# Designing a minibinder for a sulfur carrier subunit

How does a small protein grip a surface where hydrophobic side chains, charged groups and a glycine-rich tail lie side by side? Covering nonpolar groups can pay, but polar groups stripped of water need new partners. That is the problem posed by the molybdopterin synthase sulfur carrier subunit from Aneurinibacillus.

Target sequence: MITIKLFAAMAEEAGLENIQIPYQKGLTTEDVKQWLIDAYPILAARVPAAMVAVNQTFVPTEHILIDEDEVAFIPPVSGG

Starting minibinder, 72 residues: GMSQKEIVEKILELLKEKYPDRVMPMKDGSHVVDIPATKKLPRRGPAILNVETGEFSYSPGYSAKEFLKLLQ

Predicted complex (target, then binder):
Amino acid sequence: MITIKLFAAMAEEAGLENIQIPYQKGLTTEDVKQWLIDAYPILAARVPAAMVAVNQTFVPTEHILIDEDEVAFIPPVSGG
Amino acid sequence: GMSQKEIVEKILELLKEKYPDRVMPMKDGSHVVDIPATKKLPRRGPAILNVETGEFSYSPGYSAKEFLKLLQ
């Protein structure tokens, strides 16, 4: 299982803070982004703008996931 | 007066006390905090804090000194 954590407005708009999805070999942070947009269309604009962290480490580019990884989506700080 | 690092340290201390389940420590030493909407803080928003560097970022853009006053 992969755990998705949503922060602030993303959690508010989705109506939940934690989502569990099945792990499959080769899954990446970009696949998780697409899964989120598909499952929660209200987040379509927020997902590309979000900071992403895997297991409490910020990842600026696509990251290959392993089973039991936590992927956090954090809206950008300050209005920029 | 308090230095920037001392202010940020106090903020983090208070946030851990008031909202312990909203604080996510990062492996780089920073903390990401999901600040709740309150009477003083009308918008829910993330904050990023680093006690070692004195970094403080909060939407909608309060200074660390101003934010500390709102927590106390």
């Amino acid at each position: 299982m992969i755990t998705i954590k949503l922060f602030a407005a993303m959690a508010e708009e989705a109506g939940l803070e934690n989502i569990q999805i099945p792990y499959q070999k080769g899954l990446t942070t970009e696949d998780v982004k697409q899964w989120l947009i598909d499952a929660y269309p209200i987040l379509a604009a927020r997902v590309p703008a979000a900071m992403v962290a895997v297991n409490q480490t910020f990842v600026p580019t696509e990251h290959i996931l392993i089973d039991e990884d936590e992927v956090a989506f954090i809206p950008p700080v300050s209005g920029g | 007066g308090m230095s920037q690092k001392e202010i940020v340290e106090k903020i983090l201390e208070l946030l851990k006390e008031k909202y312990p389940d909203r604080v996510m420590p990062m492996k780089d030493g920073s903390h990401v905090v999901d600040i709740p909407a309150t009477k003083k803080l009308p918008r829910r928003g993330p904050a990023i804090l680093n006690v070692e560097t004195g970094e403080f970022s909060y939407s909608p853009g309060y200074s660390a000194k101003e934010f500390l006053k709102l927590l106390q």

All structures and binding outcomes here are computed, and none is measured. Each mutant is built on the best design so far, the incumbent, and compared with it. Residues belong to the binder unless marked as the target's.

## Mutant 1

Is Val32His + Asp34Ser enhancing, neutral or detrimental for affinity?

Prediction: Strongly detrimental, so the incumbent stays.

In the incumbent's second strand, Val32 rests against target Phe7, Phe58 and Ile74, while Asp34 touches target Phe7 and hydrogen-bonds to the backbone of target Ala8. The mutant cannot be placed reliably. Polar histidine may suit the hydrophobic patch poorly, and serine may miss the hydrogen bond, but their effects are not separated.

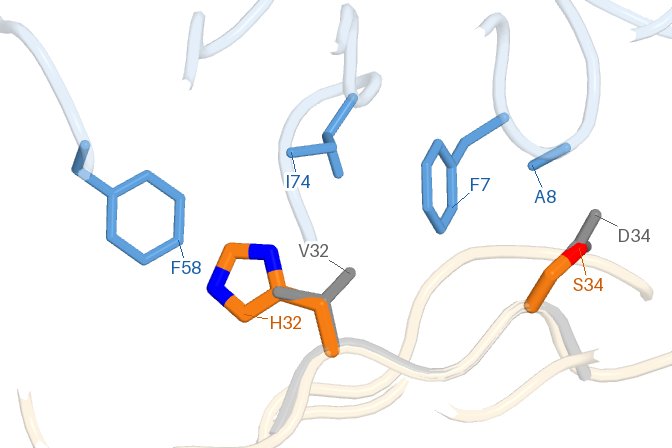
Val32His + Asp34Ser overlaid on the incumbent's pose, with old side chains gray, new ones orange, and target Phe7, Ala8, Phe58 and Ile74 blue. Only one of the repeated predictions is pictured each time, with dashes for its possible hydrogen bonds; the text counts only contacts that most of the models share.

## Mutant 2

Does Met26Gln + Pro46Gln weaken or strengthen binding?

Prediction: It weakens binding greatly.

Met26, in the first strand, lies along target Gln56, Thr57 and Phe58. Pro46, in the third, meets target Ile74, Pro75 and Val77. With both replaced, no dependable complex emerges. Burying amides where nonpolar groups sit is plausibly costly at either position.

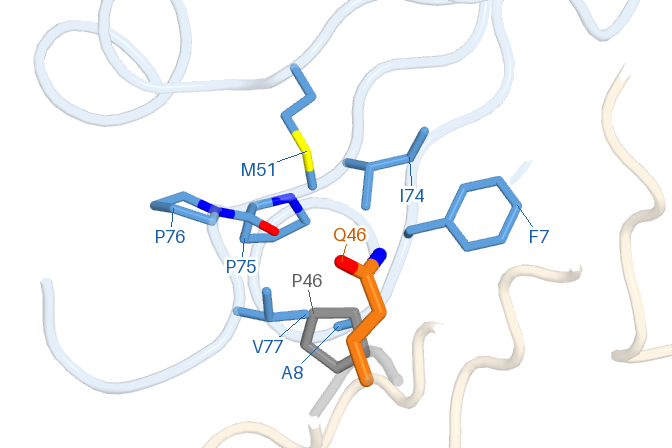
Pro46Gln overlaid on the incumbent's pose, near target Ile74, Pro75 and Val77.

## Mutant 3

How would Arg44Tyr + Pro46Met change engagement with the target?

Prediction: It weakens engagement.

Loop residue Arg44 forms a salt bridge with target Glu17. Tyrosine gives that up, keeping contact with target Ala8 and adding Glu12. Met46 reaches target Phe7 but leaves Val77, and Ile48 loses target Met51. The missing charge pair and the altered packing could both contribute.

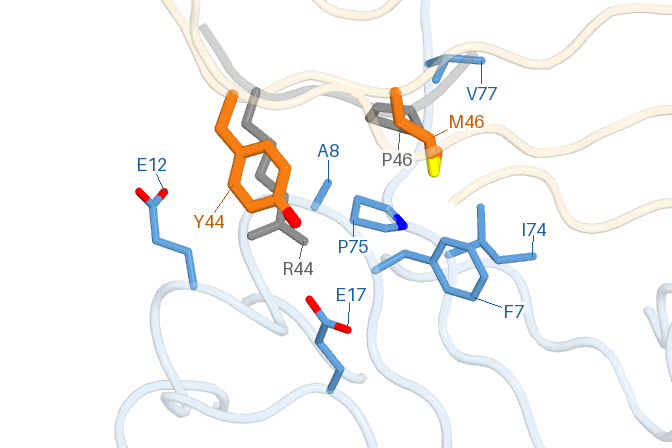
Arg44Tyr + Pro46Met among target Phe7, Glu12, Glu17 and Val77.

## Mutant 4

If only improved binders are worth making, does Met26Glu qualify?

Prediction: It doesn't; binding falls sharply.

This mutation isolates position 26, and it is enough to leave the binding arrangement uncertain. Methionine's contact with target Gln56, Thr57 and Phe58 probably depends on its nonpolar surface, whereas a carboxylate resists leaving water.

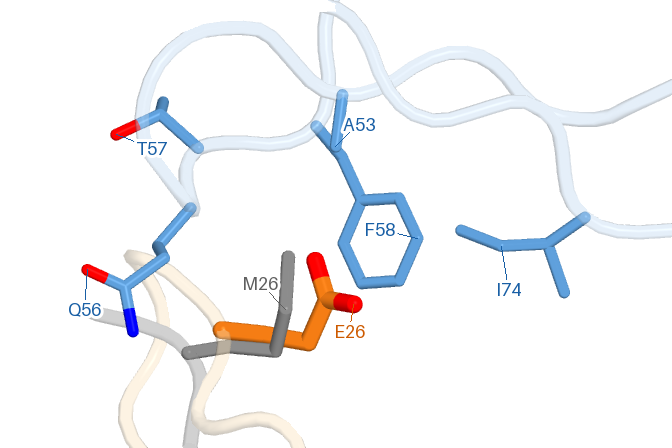
Met26Glu overlaid on the incumbent's pose, beside target Gln56, Thr57 and Phe58.

## Mutant 5

In which direction does Met24Tyr + Tyr58Pro move binding?

Prediction: Downward; binding deteriorates.

In the first strand, Tyr24 keeps methionine's contacts with target Phe7, Gln56 and Ala72, and adds target Lys5 and Glu70, hydrogen-bonding to the latter. Pro58 gains target Val77 as Ser57 loses it. The added contacts do not explain the decline. Proline, lacking a backbone NH, may disturb the fourth strand.

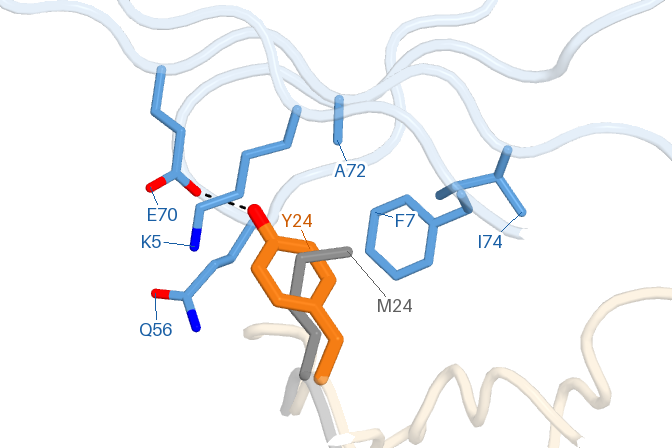
Met24Tyr with target Lys5, Phe7, Gln56 and Glu70.

## Mutant 6

Does the Met26Ala + Val32Ile mutant gain or lose affinity?

Prediction: It loses a great deal.

Both original residues touch target Phe58, and the mutant has no trustworthy bound structure. Alanine may leave a gap, or isoleucine may crowd the patch. Every tested replacement of Met26 appears in a much poorer mutant, suggesting that both length and hydrophobicity matter there.

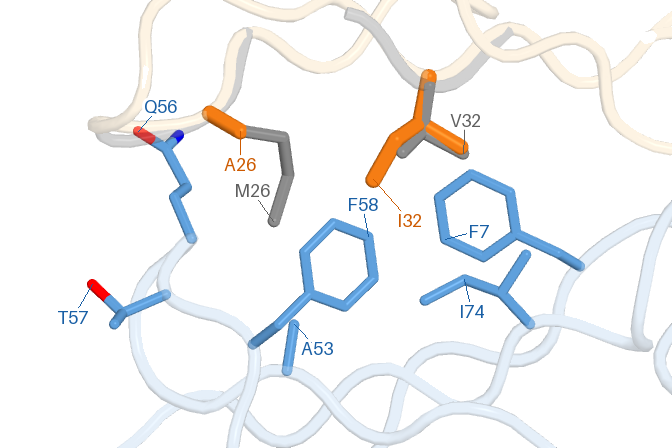
Met26Ala + Val32Ile near target Phe7, Gln56, Phe58 and Ile74.

## Mutant 7

How should we classify Gly45Ser + Pro46Val: enhancing, neutral or detrimental?

Prediction: Enhancing, and this mutant becomes the incumbent.

Position 45 only grazes target Ala8, before and after. Val46 retains target Ile74 and Val77 and exchanges target Pro75 for Phe7. Compact, nonpolar and comfortable in a strand, valine may fit better than the longer glutamine or methionine, although a contribution from Ser45 cannot be excluded.

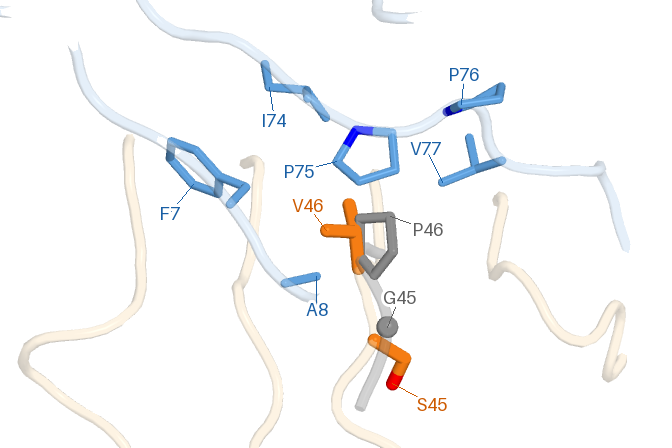
Gly45Ser + Pro46Val with target Phe7, Ala8, Ile74 and Val77.

## Mutant 8

Does Pro60Gly weaken or strengthen binding?

Prediction: It strengthens binding greatly and is carried forward.

Loop residue Pro60 merely brushes target Ser78, and glycine has no lasting target contact. Elsewhere, Ala64 gains a backbone hydrogen bond with target Gly80, Val46 reaches target Pro75, and Ile48 reaches target Phe58, while Ser59 leaves target Val77. Removing proline's ring probably frees the loop to settle around the target's tail.

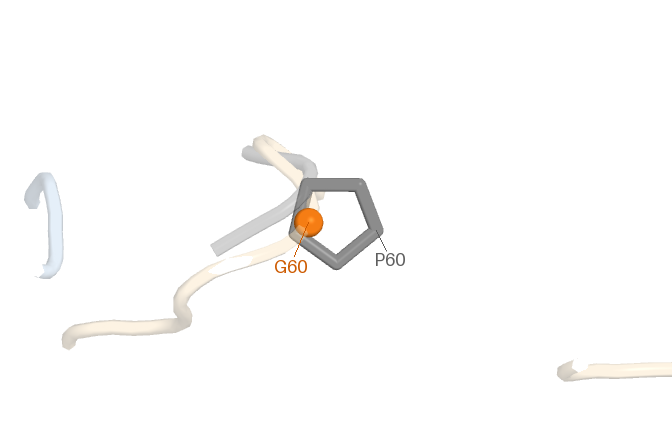
Pro60Gly, with no target residue near enough to draw.

## Mutant 9

What would Gln4Glu + Phe56Met do to target engagement?

Prediction: It weakens engagement severely.

In the first helix, Glu4 loses glutamine's glancing contact with target Gly80. Met56, in the fourth strand, preserves the backbone hydrogen bond to that glycine, but Val46 loses target Pro75. Repulsion from the target's terminal carboxylate is one possible cause, and lost aromatic support within the binder is another.

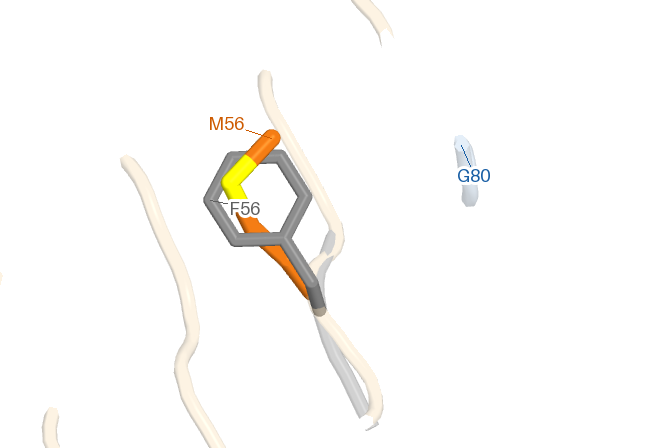
Phe56Met beside target Gly80.

## Mutant 10

With a budget only for better binders, does Ser30Asn qualify?

Prediction: It doesn't; binding is essentially flat.

Ser30, in the second strand, skims target Phe58. Asparagine makes no persistent contact, and Ile48 also loses touch with that ring. These changes appear to cost little, and the incumbent remains.

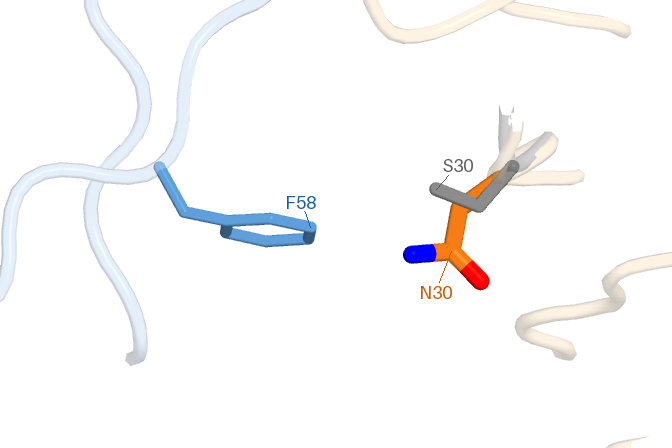
Ser30Asn beside target Phe58.

## Mutant 11

Which way does binding move with Val32Leu + Asp34Met?

Prediction: Steeply downward.

Leu32 still meets target Phe7 and Ile74. Met34 removes a negative charge near target Glu17 but sacrifices the hydrogen bond to target Ala8. Arg22 gains a salt bridge with target Glu17, while Lys27 loses its hydrogen bond to target Asn55. Aspartate's bond may outweigh its repulsion, though here, as in mutant 1, position 32 changes too.

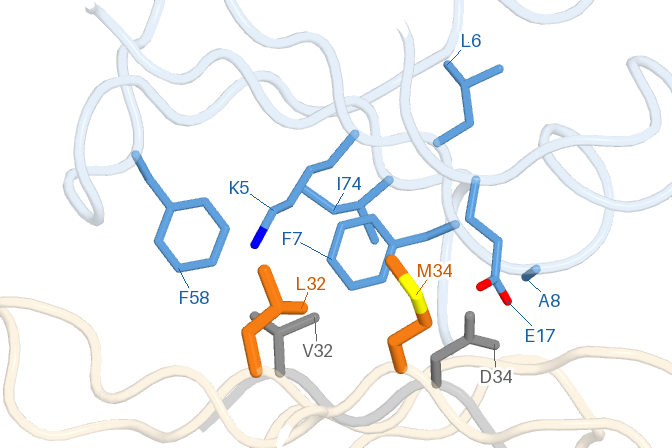
Val32Leu + Asp34Met among target Phe7, Ala8, Glu17 and Ile74.

## Mutant 12

Is affinity gained or lost with Arg44Glu + Ile48Phe?

Prediction: Much of it is lost.

Glu44 replaces the salt bridge to target Glu17 with a pairing of like charges. In the third strand, Phe48 keeps target Met51, Phe58 and Val77 and adds Ile74, yet backbone bonds from Phe56 and Tyr58 to the target's tail disappear. Repulsion, aromatic bulk or both may be responsible.

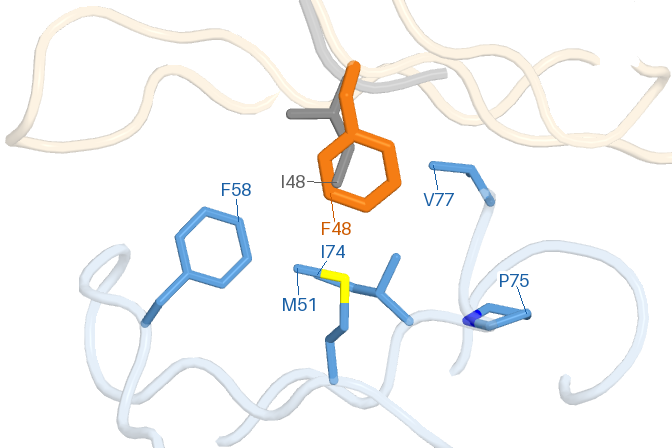
Ile48Phe among target Met51, Phe58, Ile74 and Val77.

## Mutant 13

Is the effect of Lys16Leu + Tyr58Asp enhancing, neutral or detrimental?

Prediction: Enhancing, and both mutations join the incumbent.

Position 16, in the first helix, stays off the interface, and Asp58 preserves the backbone hydrogen bond with target Ser78. Ser57 now touches that serine, while target Gly80 gains packing from Phe56 and a backbone bond from Tyr62. A snugger tail may explain the gain, but neither mutation earns the credit alone.

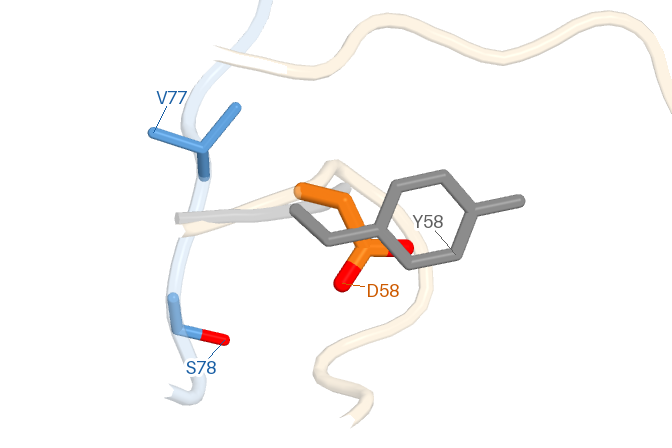
Tyr58Asp beside target Val77 and Ser78.

## Mutant 14

Is binding weaker or stronger with Lys39Glu + Ser57Lys?

Prediction: Neither; it holds about steady, and the incumbent stays.

Loop position 39 has no stable target contact with either charge. In the fourth strand, Lys57 touches target Val77 and Ser78 as serine does, perhaps leaving its charged tip in water.

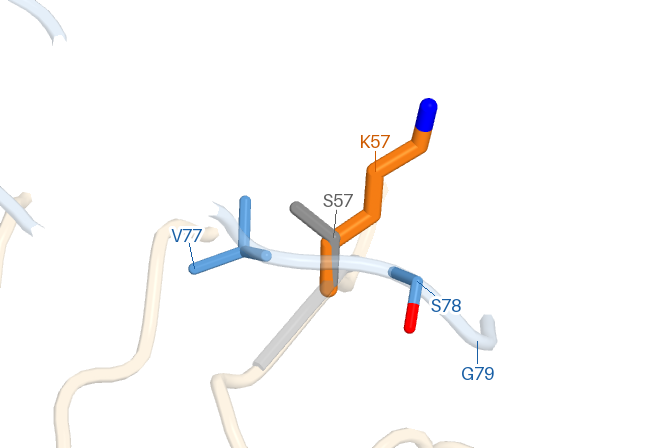
Ser57Lys with target Val77, Ser78 and Gly79.

## Mutant 15

How would Ile48Tyr alter engagement?

Prediction: It weakens engagement drastically.

Isoleucine spans target Met51, Phe58 and Val77, of which tyrosine retains only Phe58. Gln4, Phe56 and Ala64 also lose contacts with target Gly80. Together with mutant 12, this suggests that an aromatic ring here is too bulky and unseats the tail.

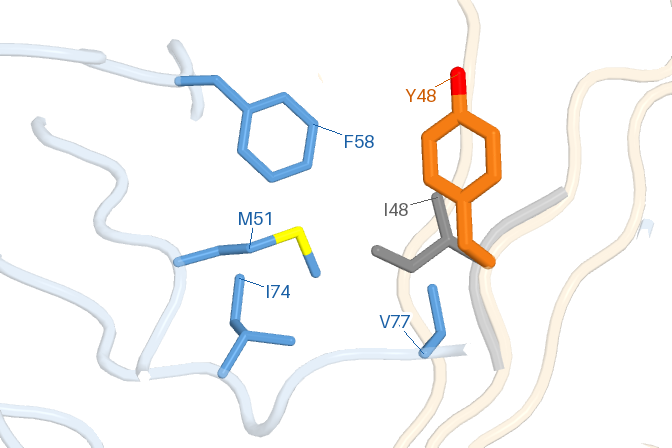
Ile48Tyr among target Met51, Phe58, Ile74 and Val77.

## Mutant 16

If improved binding is the requirement, does Ser57Lys + Leu70Ala qualify?

Prediction: It doesn't; binding drops steeply.

Lys57 keeps target Val77 and Ser78, and position 70, in the second helix, has no sustained target contact. Nevertheless, Phe56, Tyr62 and Ala64 lose contacts with target Gly80. Since mutant 14 tolerates Lys57, suspicion falls on Leu70Ala, which may remove internal support.

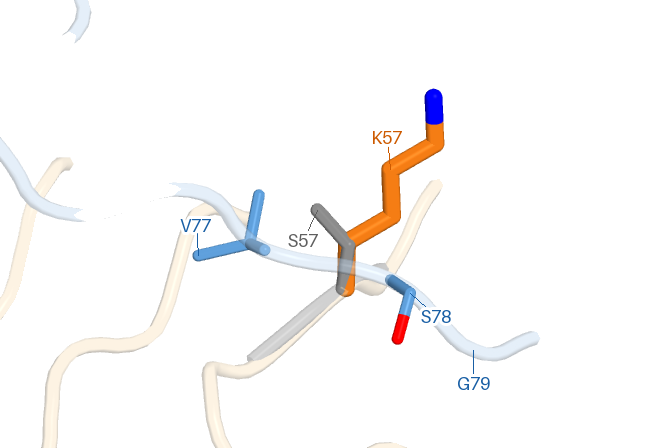
Ser57Lys beside target Val77, Ser78 and Gly79.

## Mutant 17

In which direction, if any, does Ser57Lys + Lys69Glu shift binding?

Prediction: There is no appreciable shift, so neither mutation is kept.

Lys57 again preserves contact with target Val77 and Ser78. Position 69, in the second helix, lies outside the interface either way. This further suggests that lysine at 57 is tolerated.

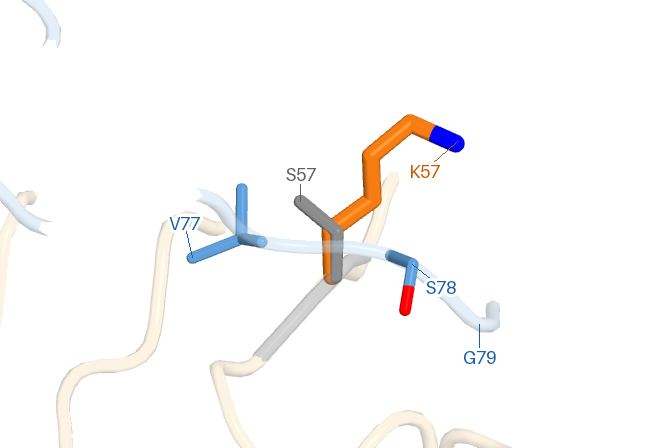
Ser57Lys alongside target Val77, Ser78 and Gly79.

## Mutant 18

Does the Val51Pro + Leu70Ala mutant gain or lose affinity?

Prediction: It loses heavily.

Neither loop position 51 nor position 70 holds the target directly. Yet Gln4 loses its hydrogen bond to target Gly80 and Val46 leaves target Ile74, even as Arg22 gains a salt bridge with target Glu17. Both Leu70Ala mutants fare badly, consistent with a disturbed fold, though proline could do its own damage.

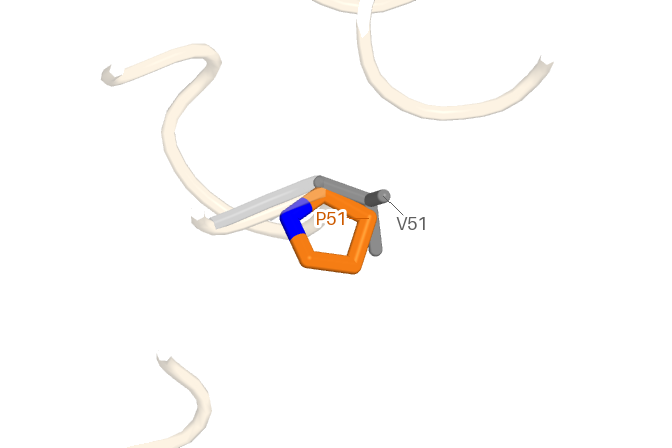
Val51Pro, with no target residue close enough to show.

## What the target wants

The best design overall is mutant 13, carrying Lys16Leu + Gly45Ser + Pro46Val + Tyr58Asp + Pro60Gly. It is predicted to bind far better than the starting design, through a confidently modelled interface.

Final sequence: GMSQKEIVEKILELLLEKYPDRVMPMKDGSHVVDIPATKKLPRRSVAILNVETGEFSDSGGYSAKEFLKLLQ

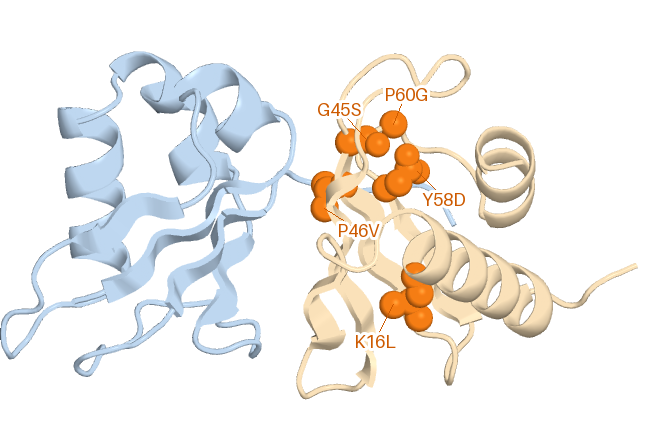
The final complex, with the target pale blue, the binder pale orange, and side chains that differ from the start as orange spheres.

The predictions favor closely fitted nonpolar side chains at the center: Met24 and Val32 against target Phe7, Met26 along target Gln56 to Phe58, Val46 against target Ile74 and Pro75, and Ile48 across target Met51, Phe58 and Val77. Around them, they favor polar partners: Lys27 for target Asn55 and Gln56, Asp34 for the backbone of target Ala8, and positive Arg44 for target Glu17.

For the target's tail, they favor glycine at 60, with backbone hydrogen bonds from Asp58 to target Ser78 and from Tyr62 and Ala64 to target Gly80. They argue most directly against negative charge at 26 and tyrosine at 48. Paired mutations also caution against removing the positive charge at 44, replacing Val32 and Asp34, or trimming Leu70, which appears to support the interface without being part of it.